# Minibinder substitutions against an Arcicella LytT family response regulator

The starting design is a 65-residue minibinder that meets its target, a two-component LytT family response regulator from Arcicella, with two helices and a short strand.

Target sequence: MSNLIAHRDALLTVDSKRNIALFIDRIIMLKGEGNYTLFHLRDGKAKMFAHCINTYEEILQAKGFLRVHKSFMVNPQYVIDYNSDDSKLVLQNNLTASVSRRRKGILKEV

Starting binder: LSKHEKIFINVFIDIVTSFKNGEISREEFIEEMRDLLRFVIEWLRKGGKDNSNDMLIIESSSSSQ

Predicted complex (target, then binder):
């Protein structure tokens, strides 16, 4: 917790028409499913909204999220490990996200 | 109600509903309520005005450093 001094408190409006917002620092990852995005939250809930993942990309990248796959954005705060054998990130709450070959440079493993 | 006020009310309702349904602990409830109050106070300190963007970001005062 103390090592996240640059961590930002921010609300993201995930559905502007319905005025629904989420705490950004409570979002573990996004999974894109066609025209929908599934938000996995710290409390274990998953919420789906009728916008594709690209809708959120620029805003969440500005807040430090990483687009690791065409179908995944992750909050690095919640990343536990990276399994190089299958190119998957392991996150809190038993979540996983595939890392595409094209996007492995985002992780910058040396 | 302004767009910011509608958003704050909806976040408040979600926190209360989550606690009422046993989905978050008392400690998580208090933490989230404190965070929401911090956002409301900061918004009021900045003049309580709405942004023109549809995708709203409400940030703490420390974000400008």
């Amino acid at each position: 917790m103390s090592n996240l001094i640059a961590h930002r408190d921010a609300l993201l409006t995930v559905d502007s028409k319905r005025n629904i917002a989420l705490f950004i620092d409570r979002i573990i990852m996004l999974k894109g499913e066609g025209n929908y995005t599934l938000f996995h939250l710290r409390d274990g809930k998953a919420k789906m909204f009728a916008h594709c993942i690209n809708t959120y990309e620029e805003i969440l990248q500005a807040k430090g999220f990483l687009r690791v796959h065409k179908s995944f954005m992750v909050n690095p705060q919640y990343v536990i490990d990276y399994n190089s054998d299958d190119s998957k990130l392991v996150l809190q709450n038993n979540l996983t996200a595939s890392v595409s070959r094209r996007r492995k440079g985002i992780l910058k493993e040396v | 109600l302004s767009k910011h006020e509608k958003i704050f009310i909806n976040v408040f309702i979600d926190i209360v509903t989550s606690f009422k349904n046993g989905e978050i602990s008392r400690e998580e409830f208090i933490e989230e309520m404190r965070d929401l109050l911090r956002f409301v106070i900061e918004w009021l300190r900045k003049g309580g005005k709405d942004n023109s963007n549809d995708m709203l970001i409400i940030e703490s005062s420390s974000s400008s450093q």

Helix 1 runs along target N19, A21 and F23, while helix 2 covers target L11 and F23 and forms salt bridges nearby. The strand and its flanking loops pair with the target backbone between D9 and T13. All structures and binding effects here are computed, not measured.

## I to M at position 7

I to M at position 7 is predicted to be a large loss for binding. Binder I7 rests against target N19, whereas the mutant has no reliable pose. A flexible methionine may fit less well than branched isoleucine.

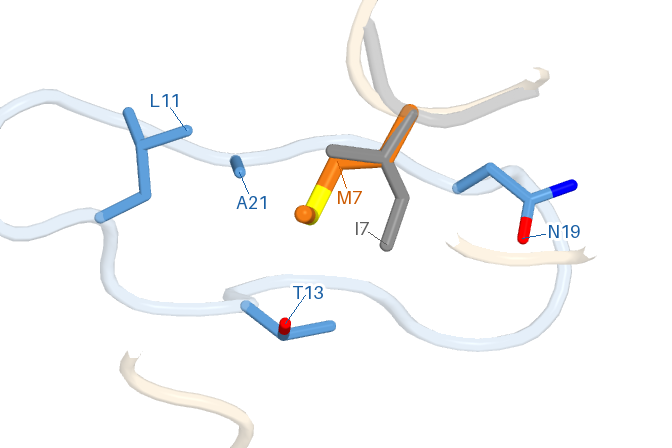
I to M at position 7 near target L11, T13, N19 and A21, with the old side chain gray, the new one orange and target residues blue. Here and below, any dashes link polar atoms that lie close in one sampled model; the text goes by what most predictions agree on, which may be fewer bonds.

## M to G at position 55

Introduced into the binder, M to G at position 55 leaves predicted affinity about the same. The loop methionine lies against target L12, T13, Y56 and I59, while glycine only grazes A10. The binder shifts and its L56 pairs with target L11 instead of T13, perhaps compensating. M55 stays for now.

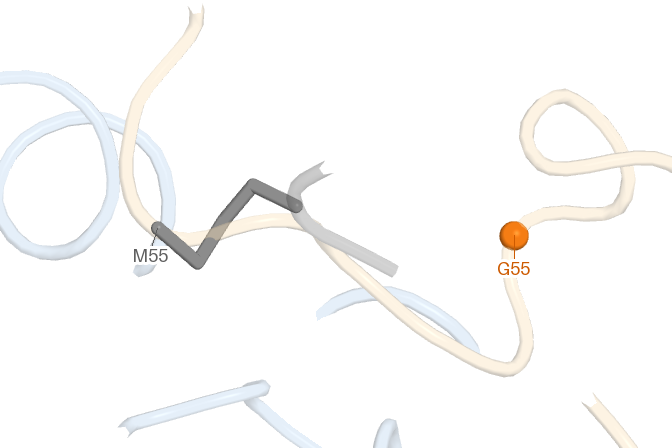
M to G at position 55, with the old binder overlaid on the new pose.

## D to Y at position 54

With D to Y at position 54, predicted interaction with the target is disfavoured. This loop residue trades its backbone hydrogen bond to target S16 for one to L11. The pose shifts, pulling binder M55 off target L12 and T13, and binder V11 off F23.

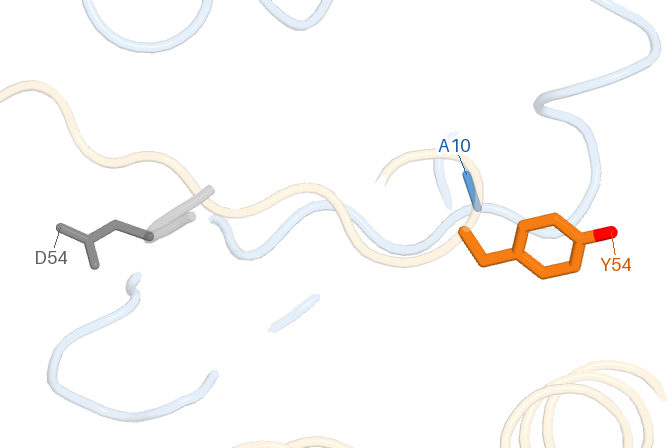
D to Y at position 54 near target A10, with the two poses overlaid.

## D to L at position 54

With D to L at position 54, modelled binding weakens. The backbone again switches from target S16 to L11, and binder V11 and D35 lose target F23. Since tyrosine and leucine both fare worse, this loop position may prefer a small polar residue.

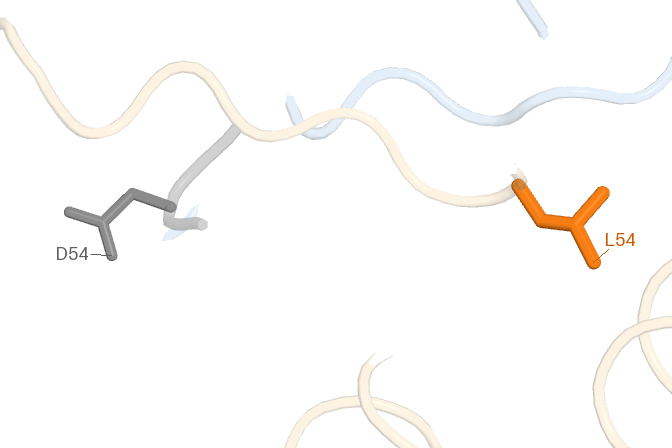
D to L at position 54, with the old binder overlaid on the new pose.

## D to W at position 14

D to W at position 14 is a large predicted loss for binding. Binder D14, in helix 1, forms a salt bridge with target K47. Bulky, neutral tryptophan cannot replace that pairing, which may be why no dependable pose emerges.

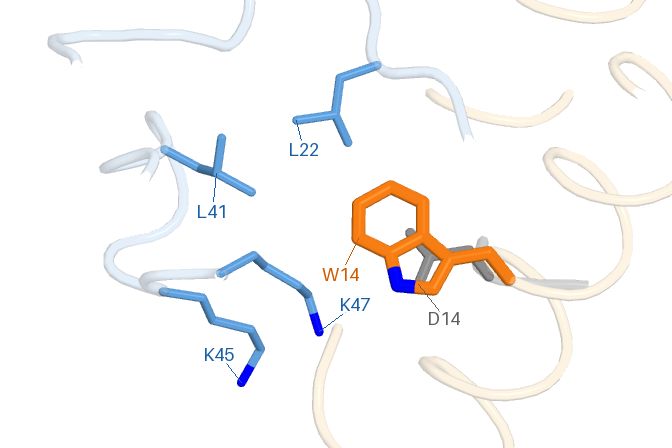
D to W at position 14 near target L22, L41, K45 and K47.

## E to Q at position 32

Introduced into the binder, E to Q at position 32 improves predicted affinity. The helix 2 glutamate lies against target F23, whereas glutamine hydrogen-bonds to target D43. The pose shifts and binder E28 gains a salt bridge to target R26. Removing a negative charge near D43 plausibly helps. This mutant becomes the best design so far.

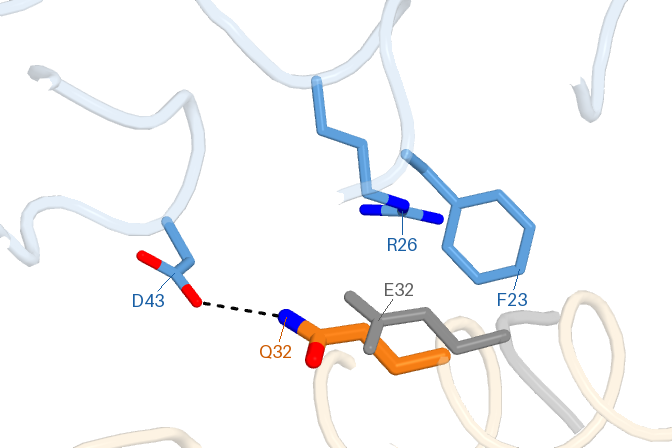
E to Q at position 32 near target F23, R26 and D43.

## M to G at position 55, alongside Q32

With M to G at position 55 in this background, predicted interaction is favoured. Methionine now lies on target L11 and T13, and glycine only brushes D9 and A10. The binder resettles with its V11, I15 and Q32 against target F23, so a more flexible loop may let the helices seat better. G55 is carried forward.

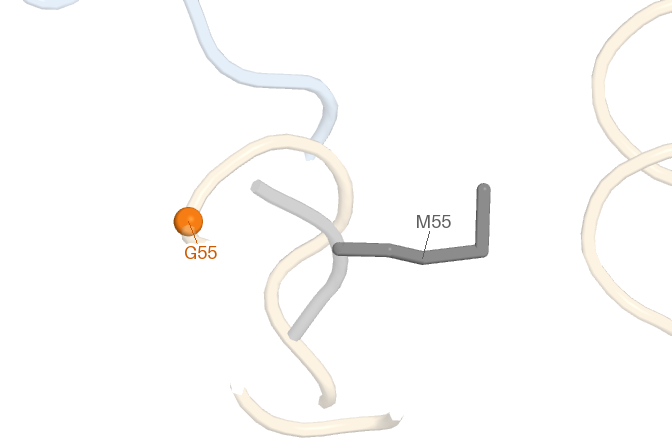
M to G at position 55, with the old Q32 binder overlaid on the new pose.

## I to D at position 58

With I to D at position 58, predicted binding weakens sharply. This strand isoleucine contacts target A10, I59 and K63 and pairs with the backbone of L11 and T13. Aspartate keeps only glancing contacts, probably because a charge suits this largely nonpolar patch poorly.

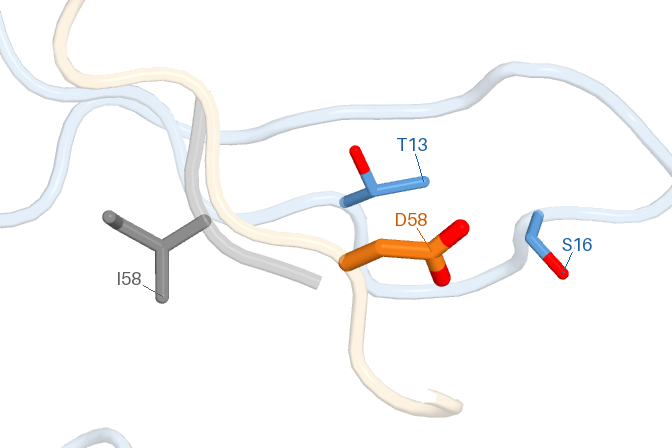
I to D at position 58 near target T13 and S16, with the two poses overlaid.

## N to D at position 10

N to D at position 10 is a large loss for computed binding. Binder N10, in helix 1, hydrogen-bonds to the backbone of target R18 and N19. Aspartate hardly reaches them and the pose shifts, suggesting that the amide's ability to donate hydrogen bonds matters.

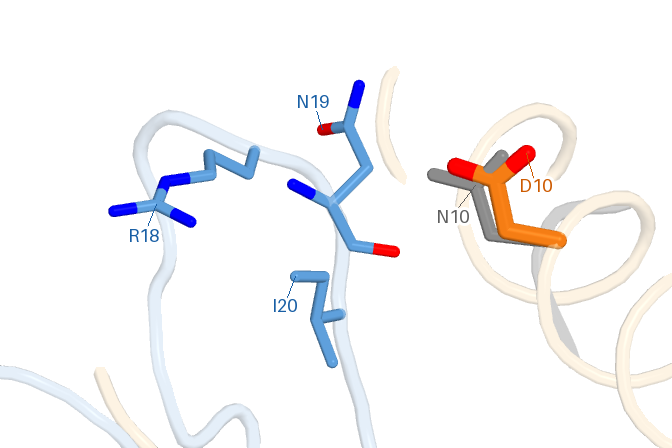
N to D at position 10 near target R18, N19 and I20.

## I to Y at position 58

Introduced into the binder, I to Y at position 58 compromises predicted affinity. Tyrosine keeps isoleucine's contacts, but binder F8 leaves target L11, and binder I15 and Q32 leave target F23. The larger ring may be accommodated at the helices' expense.

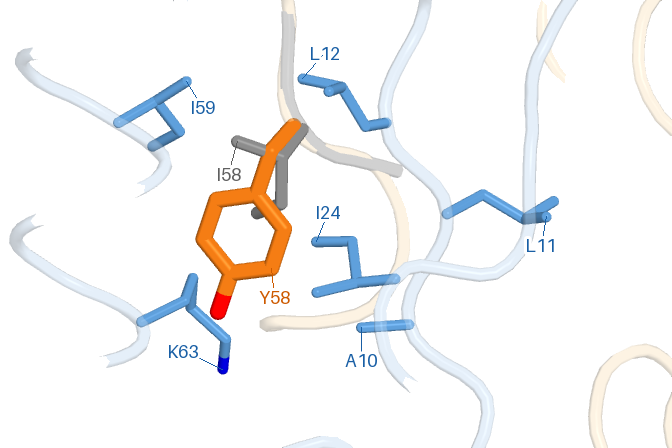
I to Y at position 58 near target A10, L11, L12, I24, I59 and K63.

## S to R at position 60

With S to R at position 60, predicted interaction is essentially unaffected. Serine, just past the strand, contacts target T13 and Y56. Arginine instead makes a salt bridge and a backbone hydrogen bond with target D9, apparently an even trade. S60 stays.

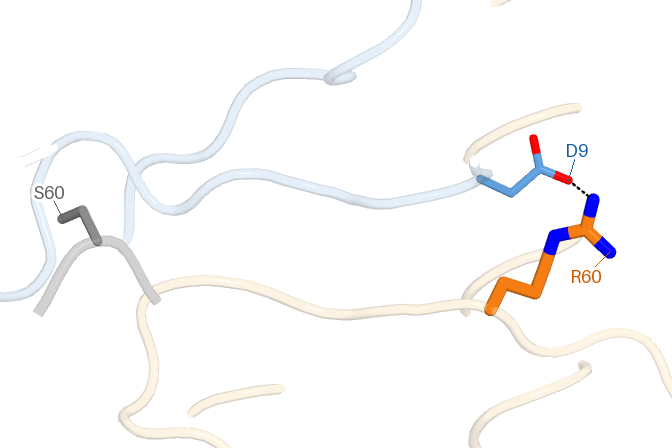
S to R at position 60 near target D9, with the two poses overlaid.

## I to L at position 7 and E to H at position 28

With I to L at position 7 and E to H at position 28, modelled binding weakens greatly. Leucine keeps target N19 and adds I20, while histidine, in helix 2, loses the salt bridge to target R26. Binder V11, I15 and Q32 slip off target F23. Either substitution could be responsible.

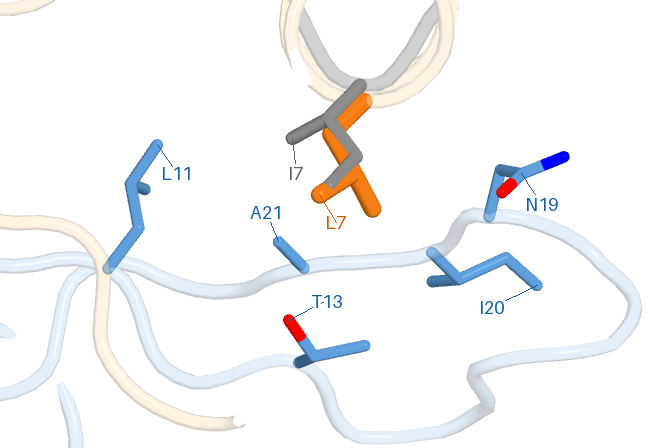
I to L at position 7 near target L11, T13, N19, I20 and A21.

## F to I at position 39 and I to L at position 58

Together, F to I at position 39 and I to L at position 58 are a predicted gain for binding. Binder I39, in helix 2, still covers target D9, A10 and L11 but no longer reaches F23. Binder L58 keeps only the backbone pairing with target L11, and binder E28 gains a salt bridge to target R42. Smaller bulk beside F23 may help, but neither substitution is isolated. Both are carried forward.

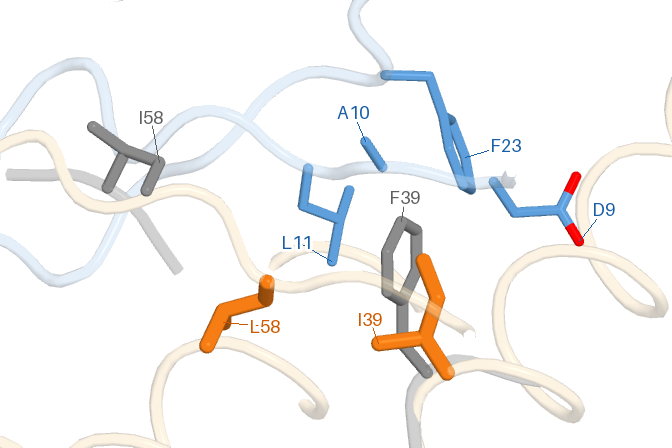
F to I at position 39 and I to L at position 58 near target D9, A10, L11 and F23, with the two poses overlaid.

## L to S at position 56 and L to W at position 58

Introduced together, L to S at position 56 and L to W at position 58 compromise predicted affinity. Tryptophan lies on target L12 and I59, but the two positions lose their backbone bonds to target T13 and L11. That lost pairing is a plausible cause.

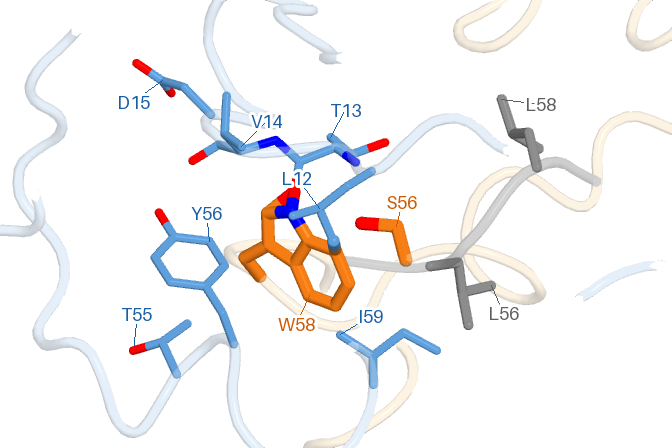
L to S at position 56 and L to W at position 58 near target L12, T13, Y56 and I59, with the two poses overlaid.

## Q to R at position 32 and R to L at position 38

With Q to R at position 32 and R to L at position 38, predicted interaction is about unchanged. Binder R32 gains a salt bridge to target D43 but sits near positively charged R26, while position 38 gives up its salt bridge to target D9. These effects may cancel, and neither substitution is kept.

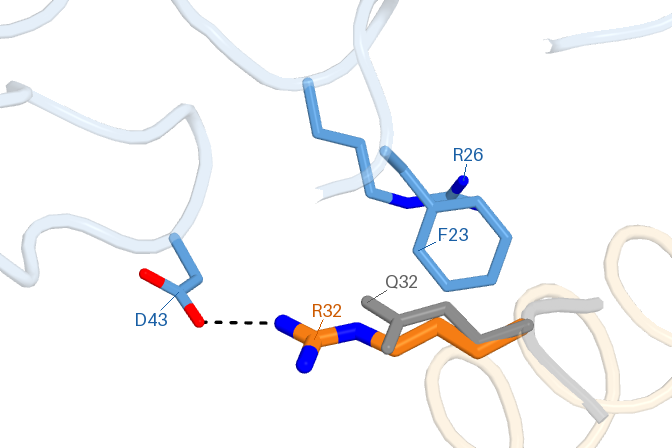
Q to R at position 32 near target F23, R26 and D43.

## Q to E at position 32 and I to F at position 39

With Q to E at position 32 and I to F at position 39, predicted binding weakens sharply. Phenylalanine regains target F23, but binder residues 15 and 32 lose it. Glutamate sits close to target D43, so repulsion may contribute, consistent with the earlier glutamine result.

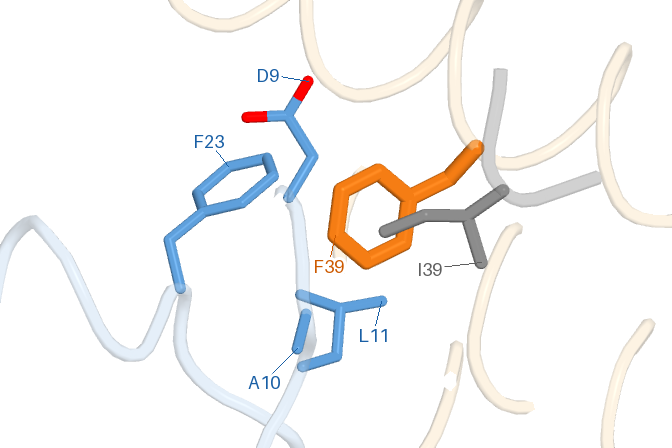
I to F at position 39 near target D9, A10, L11 and F23.

## V to E at position 11 and L to I at position 58

Together, V to E at position 11 and L to I at position 58 are a predicted loss for binding. Glutamate, in helix 1, keeps target F23 but loses L11 and A21, while isoleucine adds contacts with target T13 and I59. A charge on the hydrophobic face may be costly, though the two effects cannot be separated.

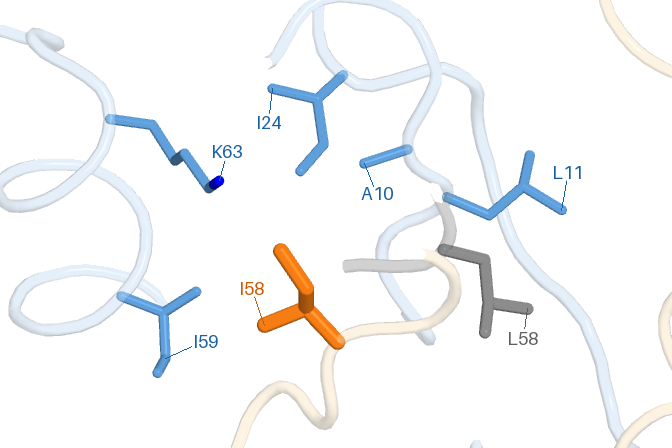
L to I at position 58 near target A10, L11, I24, I59 and K63, with the two poses overlaid.

## The resulting design

The best design overall carries Q32, I39, G55 and L58. It has a confidently modelled interface and is predicted to bind far better than the start.

Final binder: LSKHEKIFINVFIDIVTSFKNGEISREEFIEQMRDLLRIVIEWLRKGGKDNSNDGLILESSSSSQ

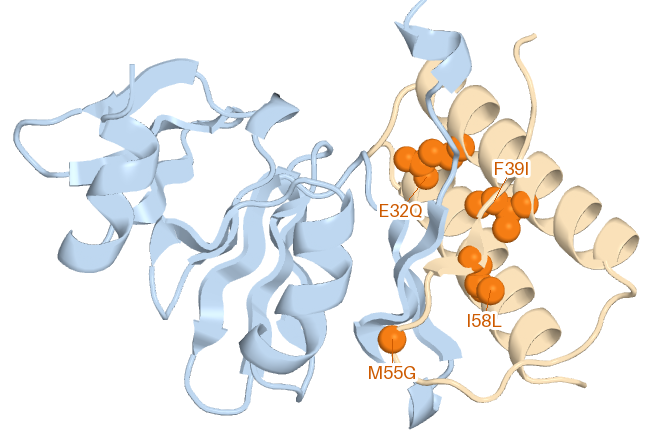
The final complex, with the target pale blue, the binder pale orange and the changed side chains as orange spheres.

## What this target wants from a binder

The predictions favour nonpolar binder residues at 8, 11, 15 and 39 over the target's L11, A21 and F23 patch, and isoleucine at 7 against target N19. Around that core, they favour an amide at binder position 10 for the target backbone, acidic residues at 14 and 28 for target K47, R26 and R42, and neutral glutamine at 32.

The binder's strand region does best pairing with the target backbone from D9 to T13, with a medium aliphatic residue at 58 and, once Q32 is present, glycine at 55. The models argue against aspartate or aromatics at 58, large hydrophobic residues at 14 or 54, methionine at 7, and negative charge at 10 or 32.